The target is protein adenylyltransferase.

Target sequence: MSDQMQPVNERIIDILRKNGVKRASFFGSIVRGEMTEDSDVDLLVEFEGRRSLLDLAHLKNELEDAVNRRVDLLTYKSIHPLLKDRILAEQVPII

Starting minibinder: MSSDERFIREIIRRLRSMSREEREEFKRSAGRTLLRIIRSMRRKYKDNPGMRALIDELFAVLRA

In silico complex, binder last:
């Protein structure tokens, strides 16, 4: 994970914990050191308890406000089986 | 064979074995996630003609 993402990581972690996320990982371009100004932040999250689509939308918005770019949220339950091994092998845990 | 190459070849193989209906269902459920993965690979391998061709093949299979 690149050094330019360290302060953003701390803000992301605070928001995730406040919203009941018990596990979270980065994947995608951020873990490969390939972030550009236009890159989304790809997060894999696991909530404590159940969450609605509205809850996910609120979390996404709060994260986007904090990092000033688009955030794509994926839950562990929603990973397609054909992609699961790749995403899990690539992920970098943050909480 | 690299893990990136193995991954792309496996997805291509799986998509080609699907019916058109199964492929459309895969695109709806996993397409956005897959596209994010392969866009990152496209940047990584921009100077590797073999990997670029393989990534282009995957895009073509997804469009069919």
């Amino acid at each position: 994970m690149s050094d330019q993402m360290q302060p953003v990581n701390e803000r992301i972690i605070d928001i995730l914990r406040k919203n009941g996320v018990k596990r979270a990982s980065f994947f995608g371009s951020i873990v490969r050191g390939e972030m550009t100004e236009d890159s989304d932040v790809d997060l894999l999250v696991e909530f404590e308890g159940r969450r609605s689509l509205l809850d996910l939308a609120h979390l996404k918005n709060e994260l986007e406000d904090a990092v000033n770019r688009r955030v794509d949220l994926l839950t562990y339950k929603s990973i397609h089986p054909l992609l699961k091994d790749r995403i899990l092998a690539e992920q970098v845990p943050i909480i | 064979m690299s893990s990136d190459e193995r991954f792309i070849r496996e997805i291509i193989r799986r998509l080609r074995s699907m019916s058109r209906e199964e492929r459309e269902e895969f695109k709806r459920s996993a397409g956005r996630t897959l596209l994010r993965i392969i866009r990152s690979m496209r940047r990584k391998y921009k100077d590797n003609p073999g990997m670029r061709a393989l990534i282009d093949e995957l895009f073509a299979v997804l469009r069919a």

Every structure and every effect on binding described here is a computed prediction, not a measurement.

## Round 1

What does R36W+I37M, in the binder's second helix, do to the starting design?

Result: Predicted affinity falls, and the start remains the incumbent. Binder R36 forms salt bridges with target D40, D42 and D72, while I37 only grazes target R86 and I87. The variant cannot be placed reliably, but taking a positive charge away from that acidic cluster is a likely cost.

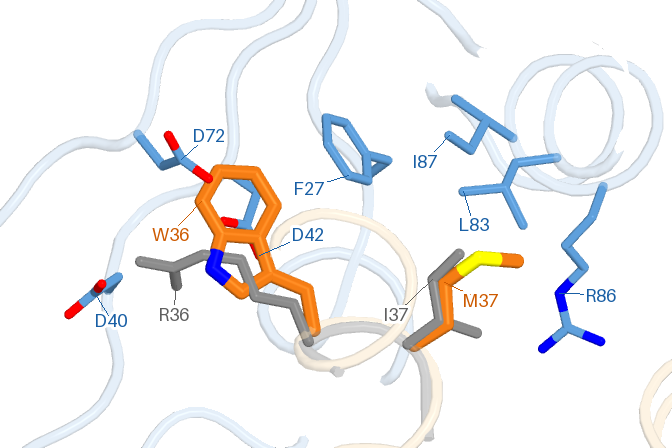
R36W+I37M overlaid on the incumbent's pose near target D40, D42, D72, R86 and I87, with old side chains gray, new ones orange and target residues blue. Each close-up shows one of several predicted models, with close polar atoms joined by dashes; the text goes by what most predictions agree on, which may be fewer bonds.

## Round 2

How does the binder respond to D4E+F7V+K44E?

Result: It is predicted to bind far worse, with no dependable pose. In the incumbent, D4 pairs with target R86, F7 rests against target L83 and R86, and K44 brushes target E34. Valine may be too small to replace the ring, and E44 may repel the target's glutamate.

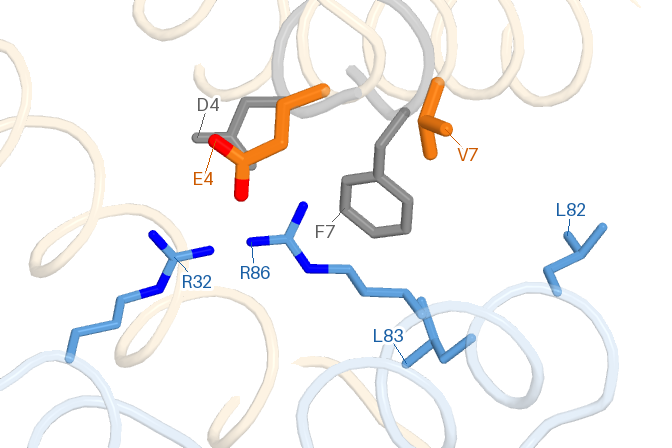
F7V+D4E on the incumbent's pose, near target L82, L83 and R86.

## Round 3

What about the polar substitutions D4N+F7Q+S40K?

Result: Predicted affinity falls steeply, and the binder's placement becomes uncertain. Asparagine lacks the charge that pairs D4 with target R86, glutamine offers target L83 less nonpolar surface than F7, and lysine replaces a serine hydrogen-bonded to target E34. Any of these could contribute.

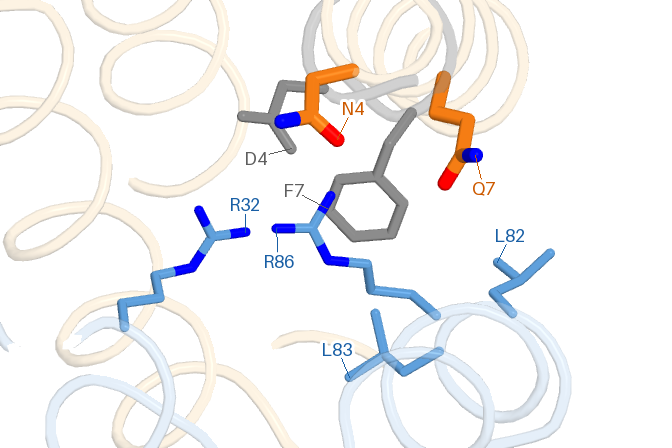
F7Q+D4N on the incumbent's pose, beside target L82, L83 and R86.

## Round 4

Where does F7E+R36Y+I37Y lead?

Result: This variant is predicted to bind much worse. No trustworthy pose emerges, so we can only reason from the old contacts. Glutamate seems a poor substitute for F7 against target L83, and tyrosine cannot reproduce the salt bridges from R36 to the target's aspartates. Y37 also adds bulk near target R86 and I87.

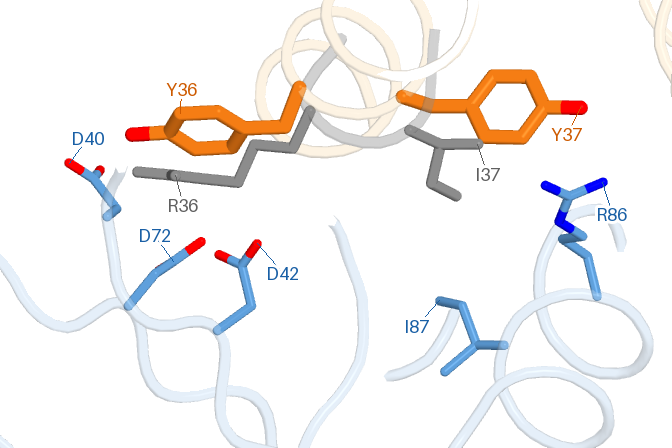
R36Y+I37Y on the incumbent's pose, with target D40, D42, D72, R86 and I87.

## Round 5

What happens with the hydrophobic side chains of D4W+R14F+F26V?

Result: Modelled affinity falls sharply, and the new contacts cannot be established. The mutations remove the partner of target R86 and reshape the cover over target H80 and L82, where F26 meets both residues and R14 meets the leucine. Hydrophobicity alone is apparently no substitute for fit.

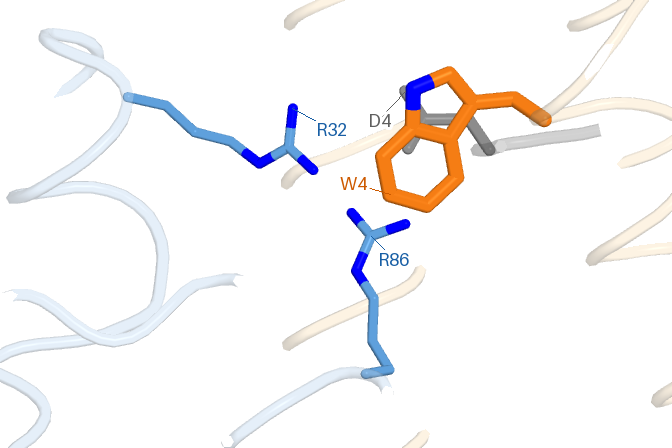
D4W on the incumbent's pose, near target R32 and R86.

## Round 6

What would you expect from A30Q+T33I+I37Q, along one face of the second helix?

Result: The design is predicted to bind better and becomes the incumbent. Where A30 meets only target H80, Q30 lies against L74, I79 and H80 and hydrogen-bonds to the backbone of S78 and H80. I33 keeps threonine's contact with target L83 and adds F27 and L74. Q37 exchanges marginal contacts for a hydrogen bond to target E90.

Elsewhere, binder L15 and M18 reach target L82, and binder F26 gains target L83 as F7 loses it. Fuller packing with polar partners at its edges plausibly explains the gain, though no single mutation can take the credit.

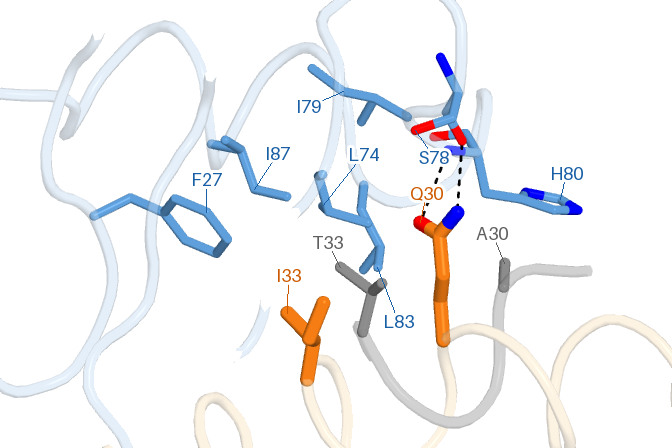
A30Q+T33I among target F27, L74, S78, I79, H80 and L83.

## Round 7

How does R36K+L58A compare with this new incumbent?

Result: Predicted affinity rises, and both mutations carry forward. K36 gives up arginine's packing against target D40 but keeps the salt bridges to D40, D42 and D72, suggesting that charge is what matters here. Binder Q30 also gains contact with target L83, and S40 hydrogen-bonds to target R32. Position 58, in the third helix, has no stable target contact before or after, yet an indirect contribution is possible.

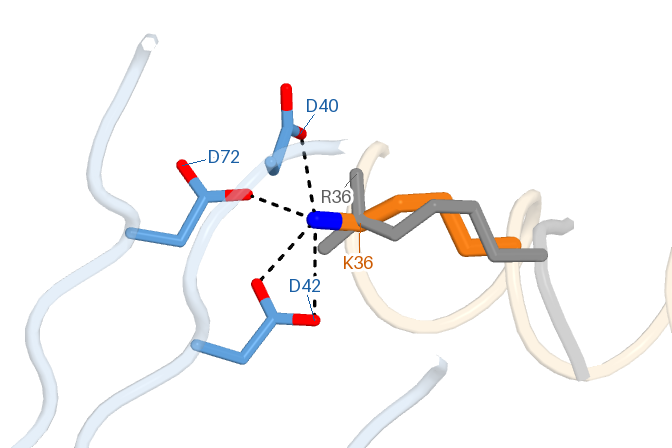
R36K facing target D40, D42 and D72.

## Round 8

What follows from E21G+E24A+K44R, all in the second helix?

Result: Predicted affinity is essentially unchanged, so the incumbent stays. None of the original residues engages the target steadily, nor do G21 and A24. R44 approaches the like charge of target R86, with no evident net cost.

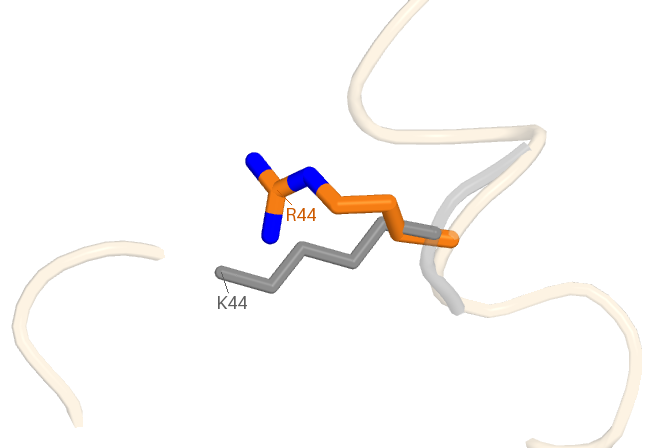
K44R, with no target residue near enough to draw.

## Round 9

How do the aromatic rings of L34W+Q37F fare?

Result: The variant is predicted to bind far worse. Binder L34 sits against target L83, which the larger tryptophan hardly reaches. F37 leans on target R32 and R86 but cannot make the hydrogen bonds that Q37 now forms with target R32 and E90. Binder Q30 also loses target L83, and binder R43 loses its salt bridge to target E34, so the added bulk may unsettle the helix's fit.

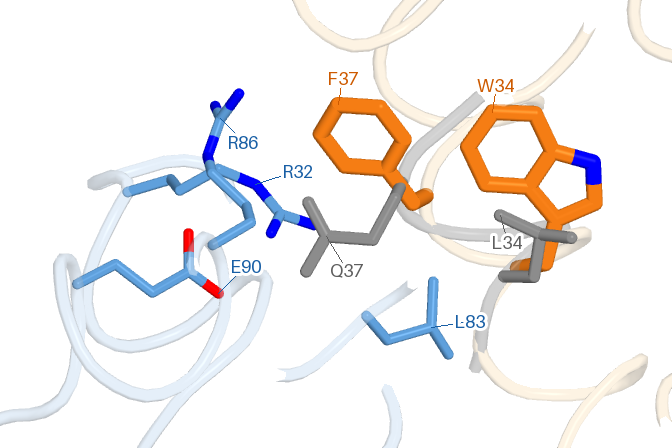
Q37F+L34W with target R32, L83, R86 and E90.

## Round 10

What is the effect of S3A+R16K+K44R?

Result: Computed affinity holds about level, and nothing is adopted. Binder position 3 skims target R86 as either serine or alanine, while position 16 has no lasting partner. R44 again lies near target R86. The main contacts are presumably undisturbed.

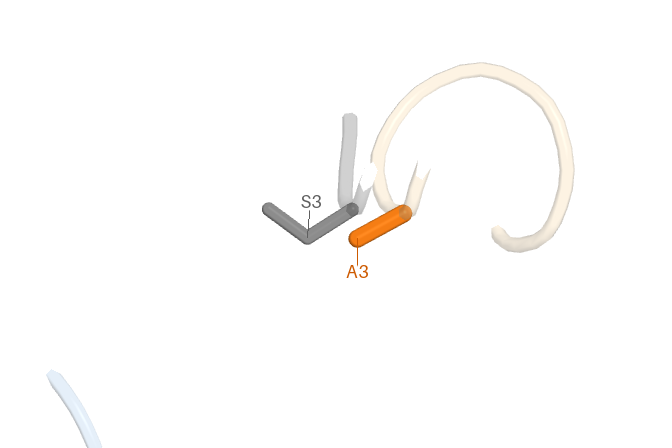
S3A, with no target residue within drawing range.

## Round 11

And if the combination is E21G+K44R+A53G?

Result: It is predicted to bind about as well as the incumbent, which is retained. Binder positions 21 and 53 stay off the interface. R44 now forms a salt bridge with target E34 but also nears target R32 and R86, so attraction and repulsion may cancel.

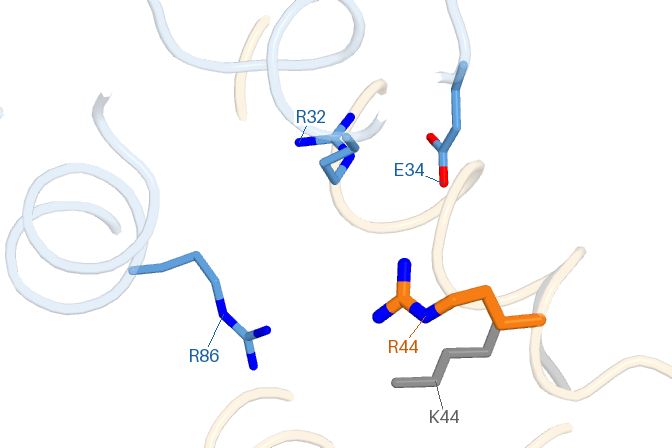
K44R near target R32, E34 and R86.

## Round 12

What comes of S17A+D47G, in the first helix and a loop?

Result: There is no appreciable change in predicted affinity, and the incumbent stands. Neither position holds a steady target contact in either form, which probably explains the indifference.

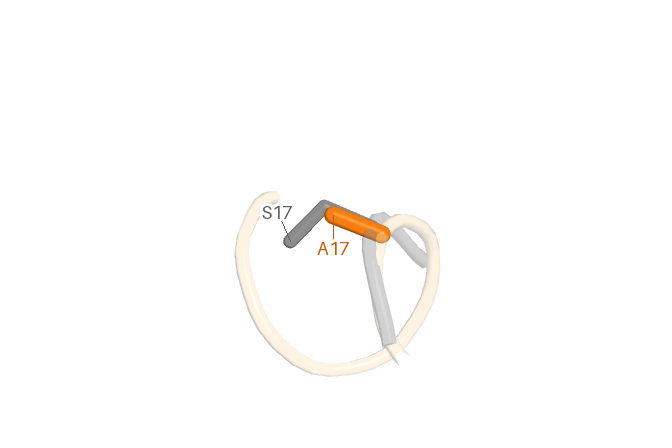
S17A, with no target residue close enough to show.

## Round 13

How does R14I+F26E+R32H perform?

Result: Predicted affinity falls a long way, leaving no reliable pose. In the incumbent, R14 touches target L82, F26 covers target H80, L82 and L83, and binder R32 forms salt bridges with target D40 and D72. A carboxylate on that largely nonpolar patch is probably costly, as is a mostly neutral histidine beside the aspartates.

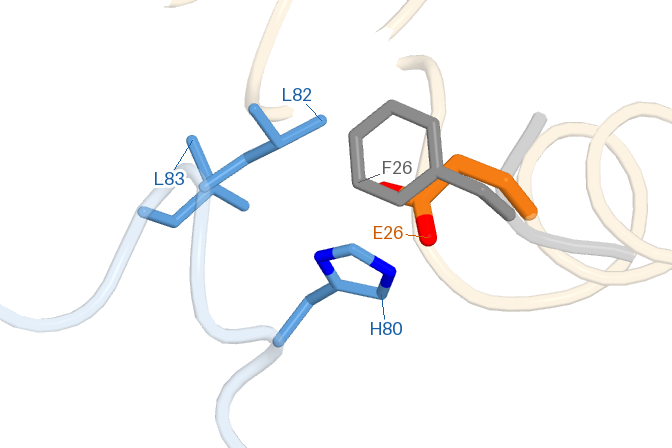
F26E on the incumbent's pose, against target H80, L82 and L83.

## Round 14

What do you make of D4A+R32Y?

Result: The pair is predicted to bind much worse. A4 loses the salt bridge to target R86. Y32 loses those to target D40 and D72, keeping only glancing contact with R70 and D72. Binder I33 also leaves target F27, and Q37 loses its hydrogen bonds to target R32 and E90. The charged pairs may help hold neighbouring contacts in register.

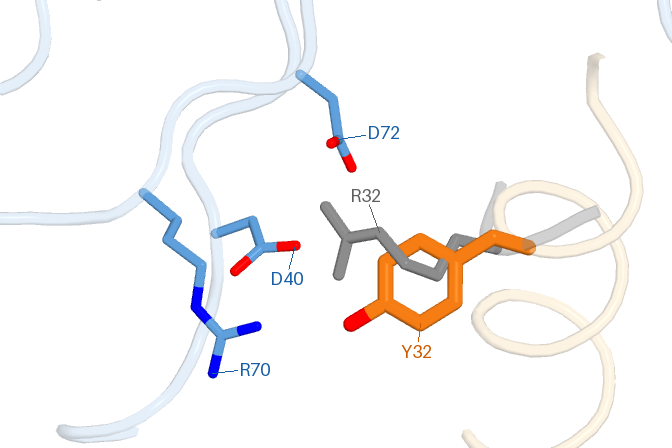
R32Y beside target D40, R70 and D72.

## Round 15

At the same positions, what does D4W+R32D give?

Result: Again, modelled affinity falls heavily. W4 lies against target R86 without a salt bridge, D32 finds no steady partner, and binder Q37 loses the same hydrogen bonds. Although binder R32 sits near the like charge of target R70, pairing with D40 and D72 seems to outweigh that. Position 4 changes too, however, so the costs cannot be separated.

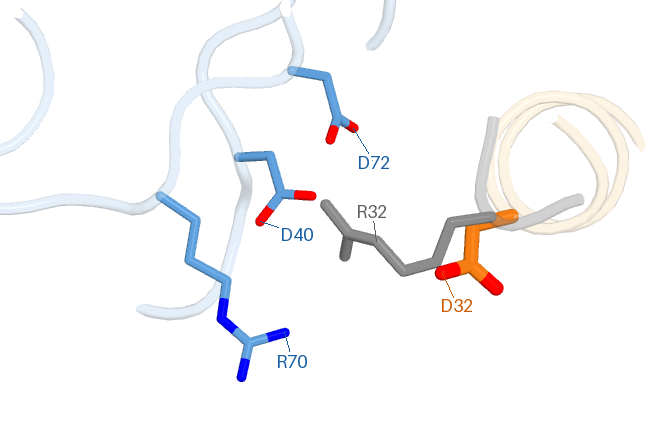
R32D with target D40, R70 and D72.

## Round 16

Where does E10S+M18L+L62F leave the design?

Result: It is predicted to bind better and takes over as the incumbent. S10 drops a faint contact with target L82, L18 in the loop keeps only a light touch on L82, and position 62 remains off the interface. Binder R14 gains a hydrogen bond to the backbone of target P81, while Q30 loses target L83. The mutated residues' own contacts do not explain the gain; a small shift in the binder's helices might.

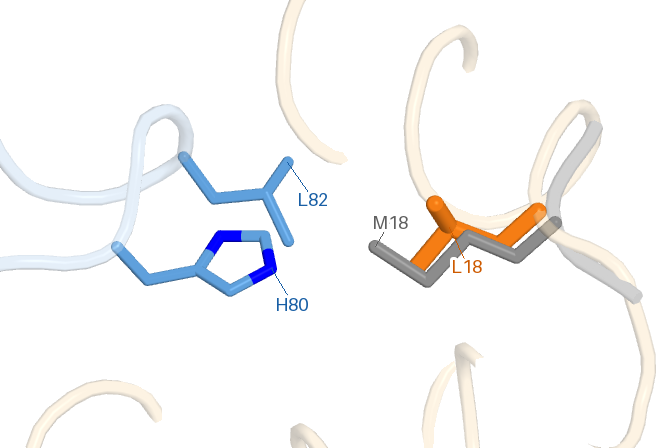
M18L near target H80 and L82.

## Round 17

What is your guess for F7Y+R14P+R43Q?

Result: Predicted affinity falls, and the mutations are discarded. Y7 meets target R86 as F7 does. P14 still touches target L82 but loses the packing and hydrogen bond to P81, and proline may distort the first helix. Q43 forfeits the salt bridge to target E34, and binder Q37 loses its bond to target E90.

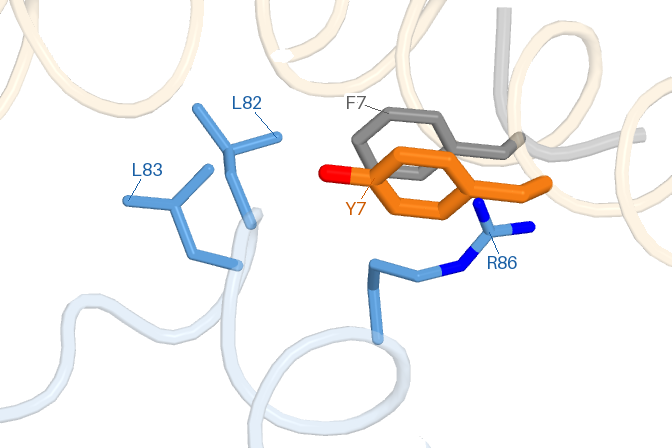
F7Y beside target L82, L83 and R86.

## What the target wants

The best design comes from round 16 and carries E10S+M18L+A30Q+T33I+R36K+I37Q+L58A+L62F. It is predicted to bind far better than the start, with a confidently modelled interface.

Final sequence: MSSDERFIRSIIRRLRSLSREEREEFKRSQGRILLKQIRSMRRKYKDNPGMRALIDEAFAVFRA

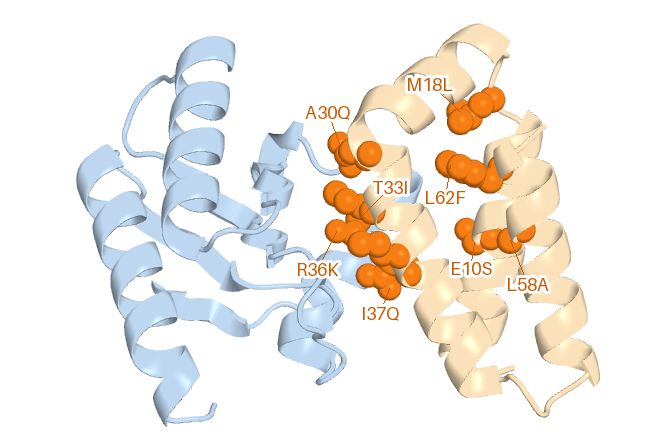
The final complex, with the target pale blue, the binder pale orange and side chains that differ from the start as orange spheres.

The predictions favor closely fitting nonpolar side chains at binder I11, F26, I33 and L34, which together cover target F27, L74, H80, L82 and L83. Beside them, Q30 and R14 combine packing with hydrogen bonds to the target's backbone.

They also favor positive residues at binder positions 32 and 36, facing the target's cluster of D40, D42 and D72. Binder D4 and F7 offer target R86 an acid and an aromatic ring, while Q37, S40 and R43 supply polar partners for target E90, R32 and E34. Substitutions at peripheral binder positions such as 16, 17, 21 and 47 appear to matter little.

Because mutations come in groups, each preference is an inference. With that caution, the predictions argue against removing the positive charges at binder positions 32 and 36, putting small or polar residues in place of the rings at 7 and 26, crowding 34 and 37 with aromatics, or placing proline at 14.